# Designing a minibinder against a DUF6876 protein

The surface covered by this binder was part acidic and part oily. On the DUF6876 domain-containing protein from Arsenicibacter rosenii, it took in a cluster of glutamates, a helix bearing aromatic side chains, and loops rich in leucine and phenylalanine. An 89-residue minibinder lay across it, using its first and third helices.

Target sequence: MTPAEKADHLTKELRRFTGTVTWFRHILFPKYLYTEGVRFLAEEAEAYWLIEMIFAFQTKPVIRNAGYFQAWDLIVHDNKTATLTCENGNCDLVFTHHLTFTDFPLPKVKMFFIHDTLLLTSEY

Starting binder sequence: MSEEERREYRVRVWKELVKALARAIKEAGGDVEEMKRALREIFEEAKRRLDESFLRIFVQRLEAVVDLKGYKFKLRIVDGKLVIEVLPQ

Backbone model:
């Protein structure tokens, strides 16, 4: 399977997650939860680091002050760098983090962090 | 080993090393030198189980995680060893 075919397949599989019945905790950040869809993403895209970063960023004042609803967007650039952003519930950009390297297989992914739970946009 | 099996293995290795990192963070209790020692141990385990290209990815990810835990480190691989520079606040 080519990288492009893998990305298309993963994109289609992610859309199947329209809700969750099971929630998971990360050993480094036990206060927070993530959904079945986020777990699938972390396994298939080798992206537990992304979950970990979003959870760890919750200690930053600008993130804590964003409110109960956060939109997290990862954009992977052609040179394998990436930009991870957080917007609050009013679509205000409150945080930007630059990644110097990633092997993340999709050009972009968006997730919501709502009431201490990370979920795919399709699961909202 | 198939591409899928290699991916599953790398994910399993990452999870195991994250558990080791979780223990190391707790045991170090903010002590910079203990954290550096633990990171070198975790790196050596990763080196035994992952090839060179994945080691570079692993170190970048490790750096990001410990930075968010308050350790201002710059991590590099020099001659097959993890070199840790403590950055100013």
């Amino acid at each position: 399977m080519t990288p492009a075919e893998k990305a298309d397949h993963l994109t289609k599989e992610l859309r199947r997650f329209t809700g969750t019945v099971t929630w998971f905790r990360h050993i480094l950040f036990p206060k927070y939860l993530y959904t079945e869809g986020v777990r699938f993403l972390a396994e298939e895209a080798e992206a537990y680091w992304l979950i970990e970063m979003i959870f760890a960023f919750q200690t930053k004042p600008v993130i804590r002050n964003a409110g109960y609803f956060q939109a997290w967007d990862l954009i992977v650039h052609d040179n394998k760098t990436a930009t991870l952003t957080c917007e609050n519930g009013n679509c205000d950009l409150v945080f930007t983090h630059h990644l110097t390297f990633t092997d993340f297989p999709l050009p972009k992914v968006k997730m919501f962090f709502i009431h201490d739970t990370l979920l795919l946009t399709s699961e909202y | 080993m198939s591409e899928e099996e290699r991916r599953e293995y790398r994910v399993r290795v990452w999870k195991e090393l994250v558990k080791a990192l979780a223990r190391a963070i707790k045991e170090a209790g903010g002590d910079v030198e203990e954290m550096k020692r633990a990171l070198r141990e975790i790196f050596e385990e990763a080196k035994r189980r992952l090839d060179e290209s994945f080691l570079r990815i692993f170190v970048q990810r490790l750096e990001a995680v410990v930075d968010l835990k308050g350790y201002k480190f710059k991590l590099r691989i020099v001659d097959g060893k993890l070199v840790i520079e403590v950055l100013p606040q």

All structures here were computed, and every verdict on binding came from a prediction rather than a measurement. Each design made one change to the reference, meaning the best binder up to that point, beginning with the starting sequence.

Design 1. F54R left the binder a much stronger one in the prediction. On helix 3, F54 had made no consistent contact with the target. Arginine in its place formed a salt bridge with target D103 and a hydrogen bond to the backbone of target E46, so the gain plausibly came from putting a long, positive hydrogen-bond donor within reach of an acidic patch. Elsewhere, binder L21 replaced A22 against target L28, and binder W14 lost its packing against target E52. F54R was carried forward in the new reference.

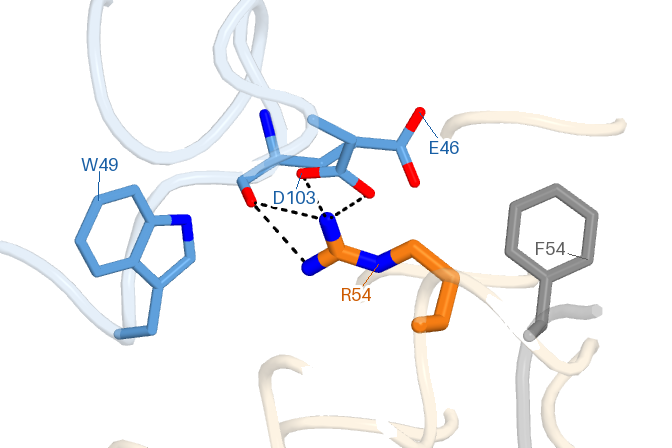
F54R beside target E46, W49 and D103, with the old side chain in gray, the new one in orange and target residues in blue. These views use one predicted model apiece and draw its polar contacts as dashes; only those that persist from model to model count as bonds in the text.

Design 2. In the S53G variant, predicted recognition of the target was far poorer. S53, on helix 3, had rested against target F101, whereas glycine made no lasting contact. The binder shifted, losing the hydrogen bond from R54 to the target backbone, along with the packing of R10 against target E46 and I57 against target T102. Even this small side chain seemed to help seat the helix, which glycine may also have loosened.

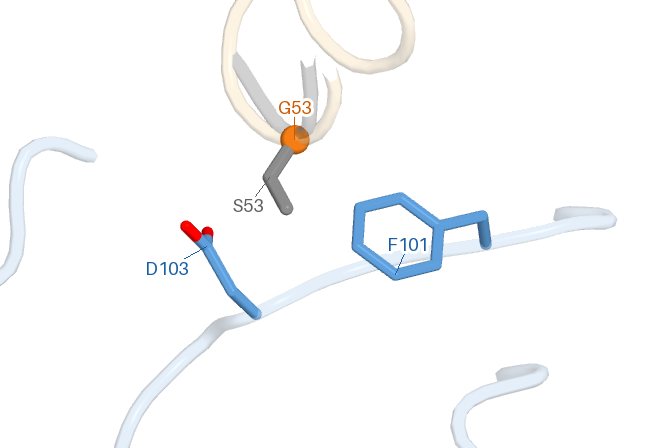
S53G with target F101 and D103.

Design 3. The R7F variant was expected to bind much less tightly than the reference. Near the start of helix 1, R7 had formed a salt bridge with target E44, donated a hydrogen bond to the backbone of target E43, and lain against target E44 and E46. Phenylalanine has neither the charge nor the donors for those polar contacts. The variant could not be placed reliably on the target, so its own contacts were unknown.

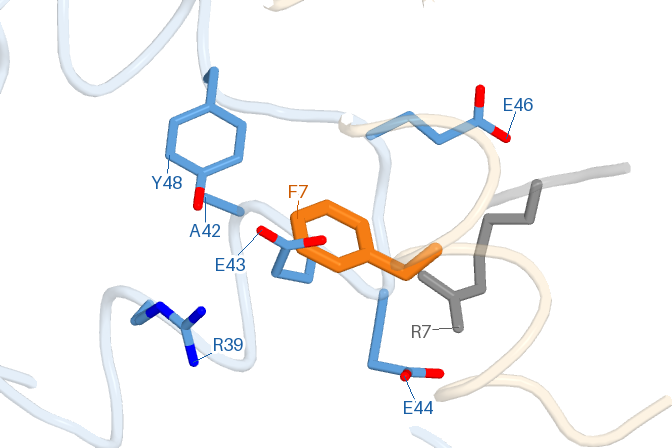
R7F laid onto the reference pose, with target R39, A42, E43, E44, E46 and Y48.

Design 4. The modelled interaction of the R7Y variant lost a great deal of strength against the reference. Again, no dependable binding arrangement emerged. Tyrosine adds a hydroxyl to the ring, but that was apparently no substitute for arginine's flexible, charged reach toward target E43 and E44.

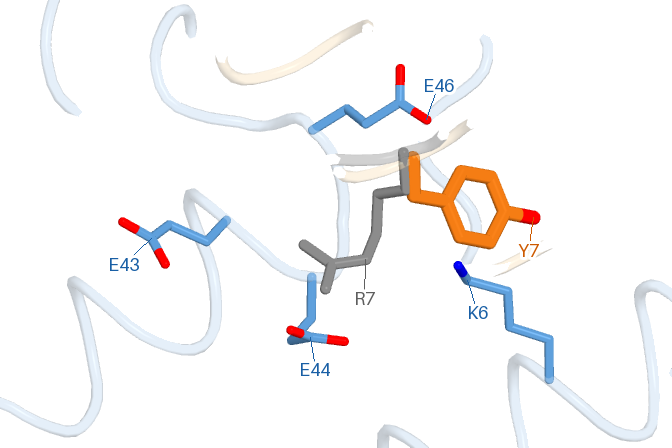
R7Y with target K6, E43, E44 and E46.

Design 5. R7E, placed in the reference, shifted predicted binding very unfavorably. The glutamate found a salt bridge with target K6 and still touched target E46, but it brought negative charge close to that residue and gave up arginine's bonds to target E43 and E44. Binder R54 and Q60 also lost hydrogen bonds to the target backbone, and L21 left target L28. Together, the changes at position 7 suggested that this acidic corner favored a positive donor.

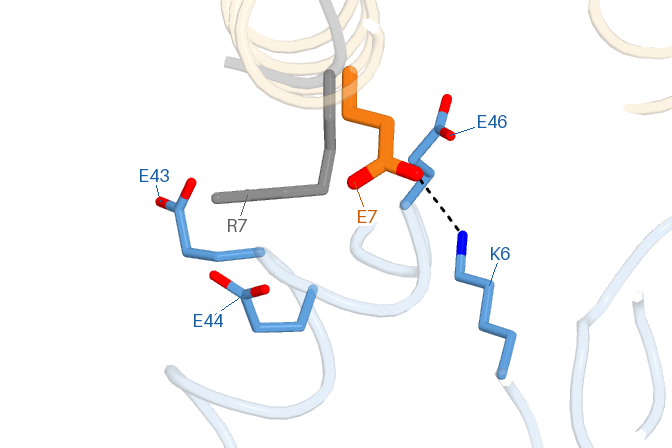
R7E with target K6, E43, E44 and E46.

Design 6. With R10I, computed binding suffered badly. R10, a turn further along helix 1, had both leaned on target E46 and formed a salt bridge with it. Isoleucine kept the touch without the charge pairing, and binder L21 came away from target L28. A purely oily side chain was probably a poor partner for that glutamate.

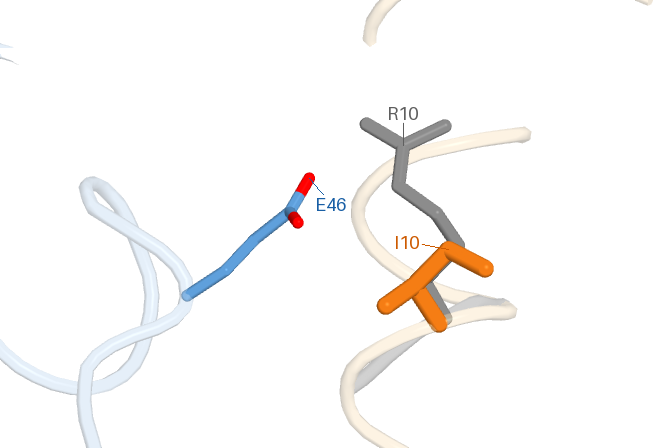
R10I with target E46.

Design 7. V11A left a far weaker predicted binder. The valine on helix 1 had nestled among target E43, E46 and Y48, and alanine was too short to hold any of them steadily. Its binder neighbors lost contacts too: R7 its hydrogen bond to target E43, K15 its salt bridge with that residue, and R10 its packing against target E46. R7 also came near the like charge of target K6. Although binder V65 gained a contact with target L28, the valine at 11 appeared to be an important support for the polar contacts around it.

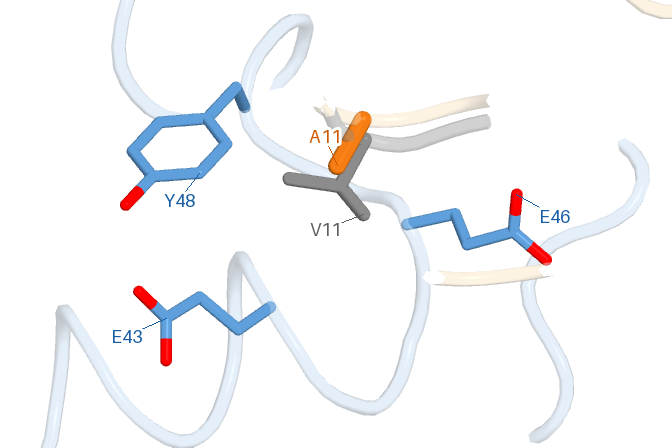
V11A with target E43, E46 and Y48.

Design 8. In the K19E variant, modelled recognition was much poorer. Both lysine and glutamate only grazed target I27 from helix 1, so the contacts did not explain the result. Added negative charge might have been unwelcome near a target with so many acidic residues, but that remained a guess.

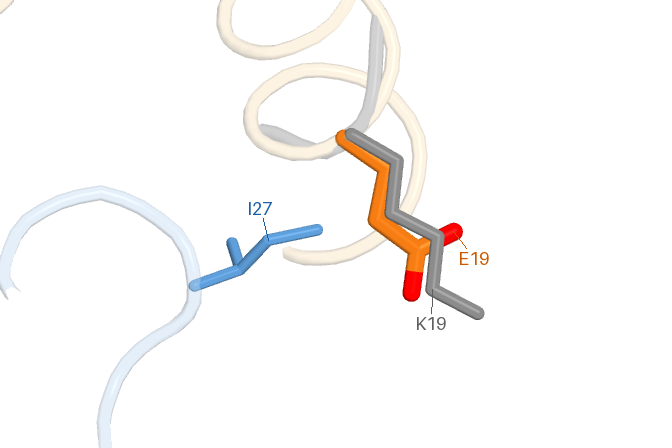
K19E with target I27.

Design 9. The R10K variant was predicted to bind far less tightly than the reference. Lysine kept both the packing and the salt bridge with target E46, and binder V65 gained a contact with target L28, so no lost contact accounted for the drop. With isoleucine and lysine both faring badly, charge alone was evidently not enough at position 10. Arginine's broad guanidinium group may have engaged the glutamate in a way that neither could.

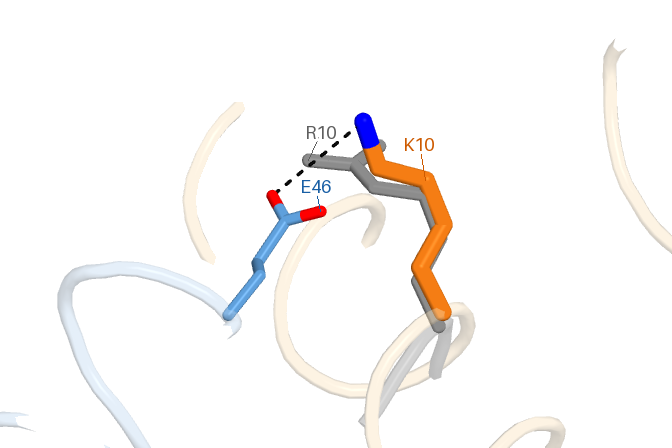
R10K with target E46.

Design 10. The interaction computed for the R56P variant lost much of the reference's strength. R56 had lain against target F101 from helix 3, and the proline variant gave no trustworthy pose to inspect. Proline lacks the backbone hydrogen that a helix needs, so it may have distorted this stretch as well as removing the contact.

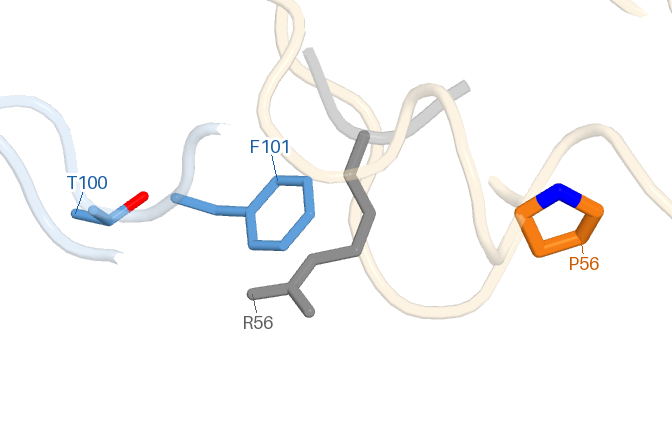
R56P laid onto the reference pose, with target T100 and F101.

Design 11. I57Q moved predicted binding sharply for the worse. From helix 3, I57 had fitted against target W49, F101 and T102, while glutamine merely brushed these and target D103. Binder R56 lost its contact with target F101, and Q60 its hydrogen bonds to the backbone of target T100 and F101, though V65 picked up target L28. The aromatic niche seemed to need a branched, nonpolar side chain, which may also have held the neighbors against the target's loop.

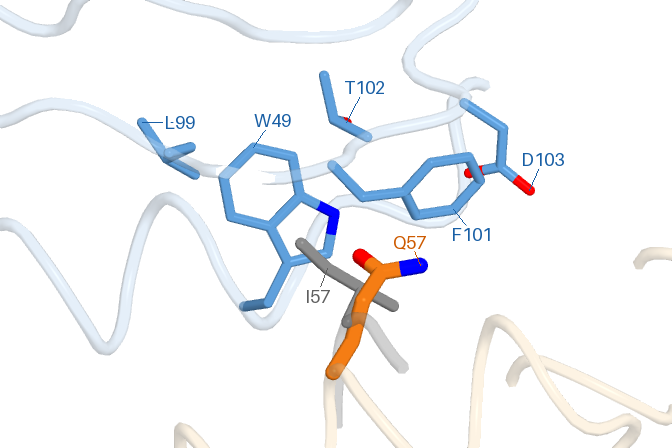
I57Q with target W49, L99, F101, T102 and D103.

Design 12. As for A64G, predicted binding suffered severely. The methyl group of A64, on helix 3, had sat against target F57. The glycine variant could not be docked with confidence. Losing that nonpolar contact and making the helix more flexible were both plausible causes.

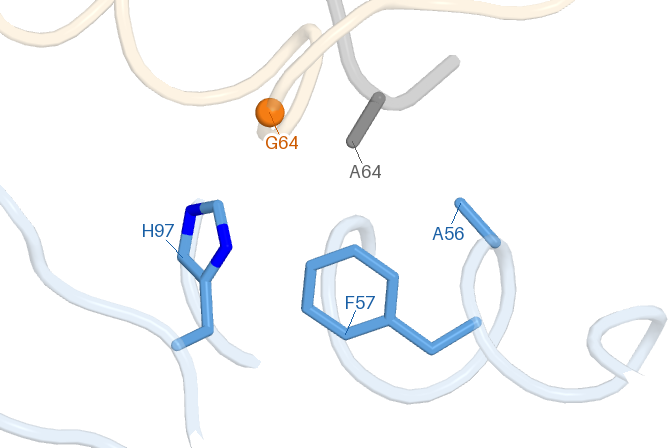
A64G laid onto the reference pose, with target A56, F57 and H97.

Design 13. L68A made for a stronger binder in the prediction. Late in helix 3, leucine had touched target F29 and T59. Alanine kept both and added target A56, while binder A64 gained target M53 and V65 gained target L28 and F29. More contact from a smaller residue suggested that leucine had been propping the helix away from the surface. L68A joined F54R in the new reference.

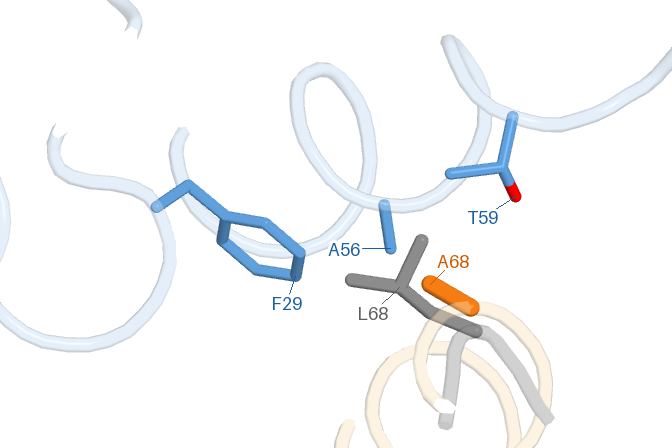
L68A with target F29, A56 and T59.

Design 14. In the V18A variant, predicted recognition was essentially intact. V18, on helix 1, had rested against target L28, and alanine only skimmed target H26, I27, L28 and E52. The valine's contact therefore seemed dispensable, but with no clear gain the reference stayed as it was.

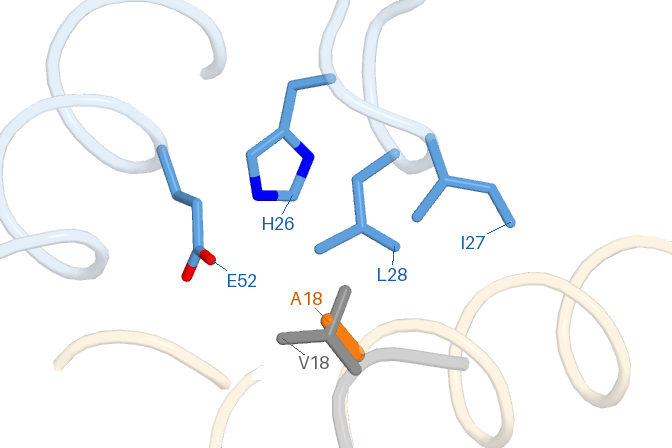
V18A with target H26, I27, L28 and E52.

Design 15. The V18Y variant was expected to bind much more loosely than the reference. Tyrosine traded target L28 for target H26, Y48 and E52, and binder A22 took up L28. Further off, binder R54 gained a salt bridge with target E46 but lost its hydrogen bond to that residue's backbone and its packing against target D103. Binder E3 lost a salt bridge with target K6. Since alanine had been tolerated, the large ring probably crowded the site and disturbed the fit elsewhere.

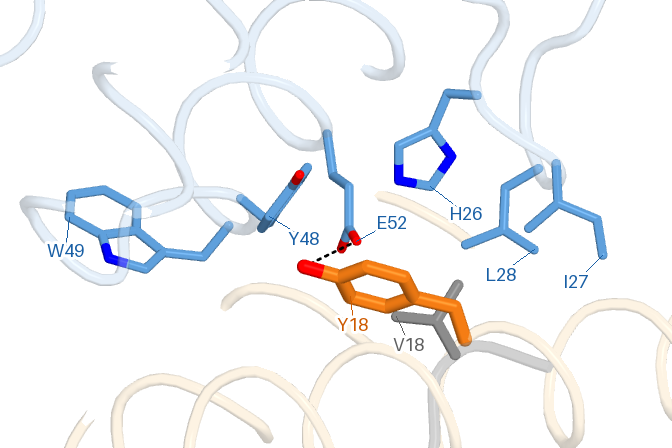
V18Y with target H26, I27, L28, Y48, W49 and E52.

Design 16. The modelled interaction of the K15L variant kept about the strength of the reference. On helix 1, K15 had formed a salt bridge with target E43 and lain along target Y48. Leucine retained only the Y48 contact, while binder V18 gained target H26. The salt bridge was apparently expendable, or offset by the new packing. The change was not carried forward.

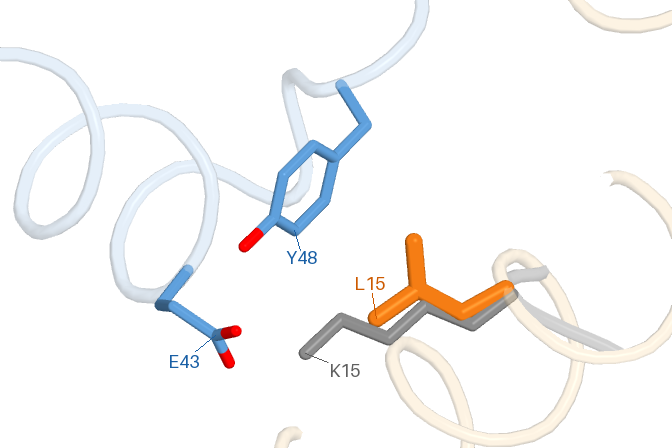
K15L with target E43 and Y48.

The best design overall was F54R/L68A, which had a confidently modelled interface and was predicted to bind far better than the starting binder.

Final binder sequence: MSEEERREYRVRVWKELVKALARAIKEAGGDVEEMKRALREIFEEAKRRLDESRLRIFVQRLEAVVDAKGYKFKLRIVDGKLVIEVLPQ

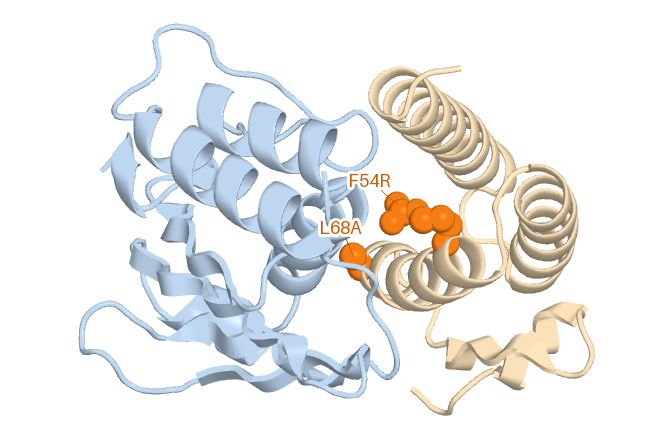
The whole final complex, with the target in pale blue, the binder in pale orange and the changed side chains F54R/L68A as orange spheres.

Against this target, the predictions favored arginine at binder positions 7, 10 and 54, facing the acidic patch of target E43, E44, E46 and D103. Even lysine was a poor replacement at 10. They favored branched, nonpolar side chains at binder 11, beside target Y48, and at 57, between target W49 and F101. Along helix 3, they preferred to keep S53 and R56 against target F101, with alanine at 64 and 68 where the helix met target F57, A56 and F29. Binder position 15 accepted lysine or leucine, and 18 accepted valine or alanine. The changes to avoid were glycine at 53 or 64, proline at 56, glutamate at 7 or 19, aromatic rings at 7 or 18, a shorter side chain at 11 and a polar one at 57.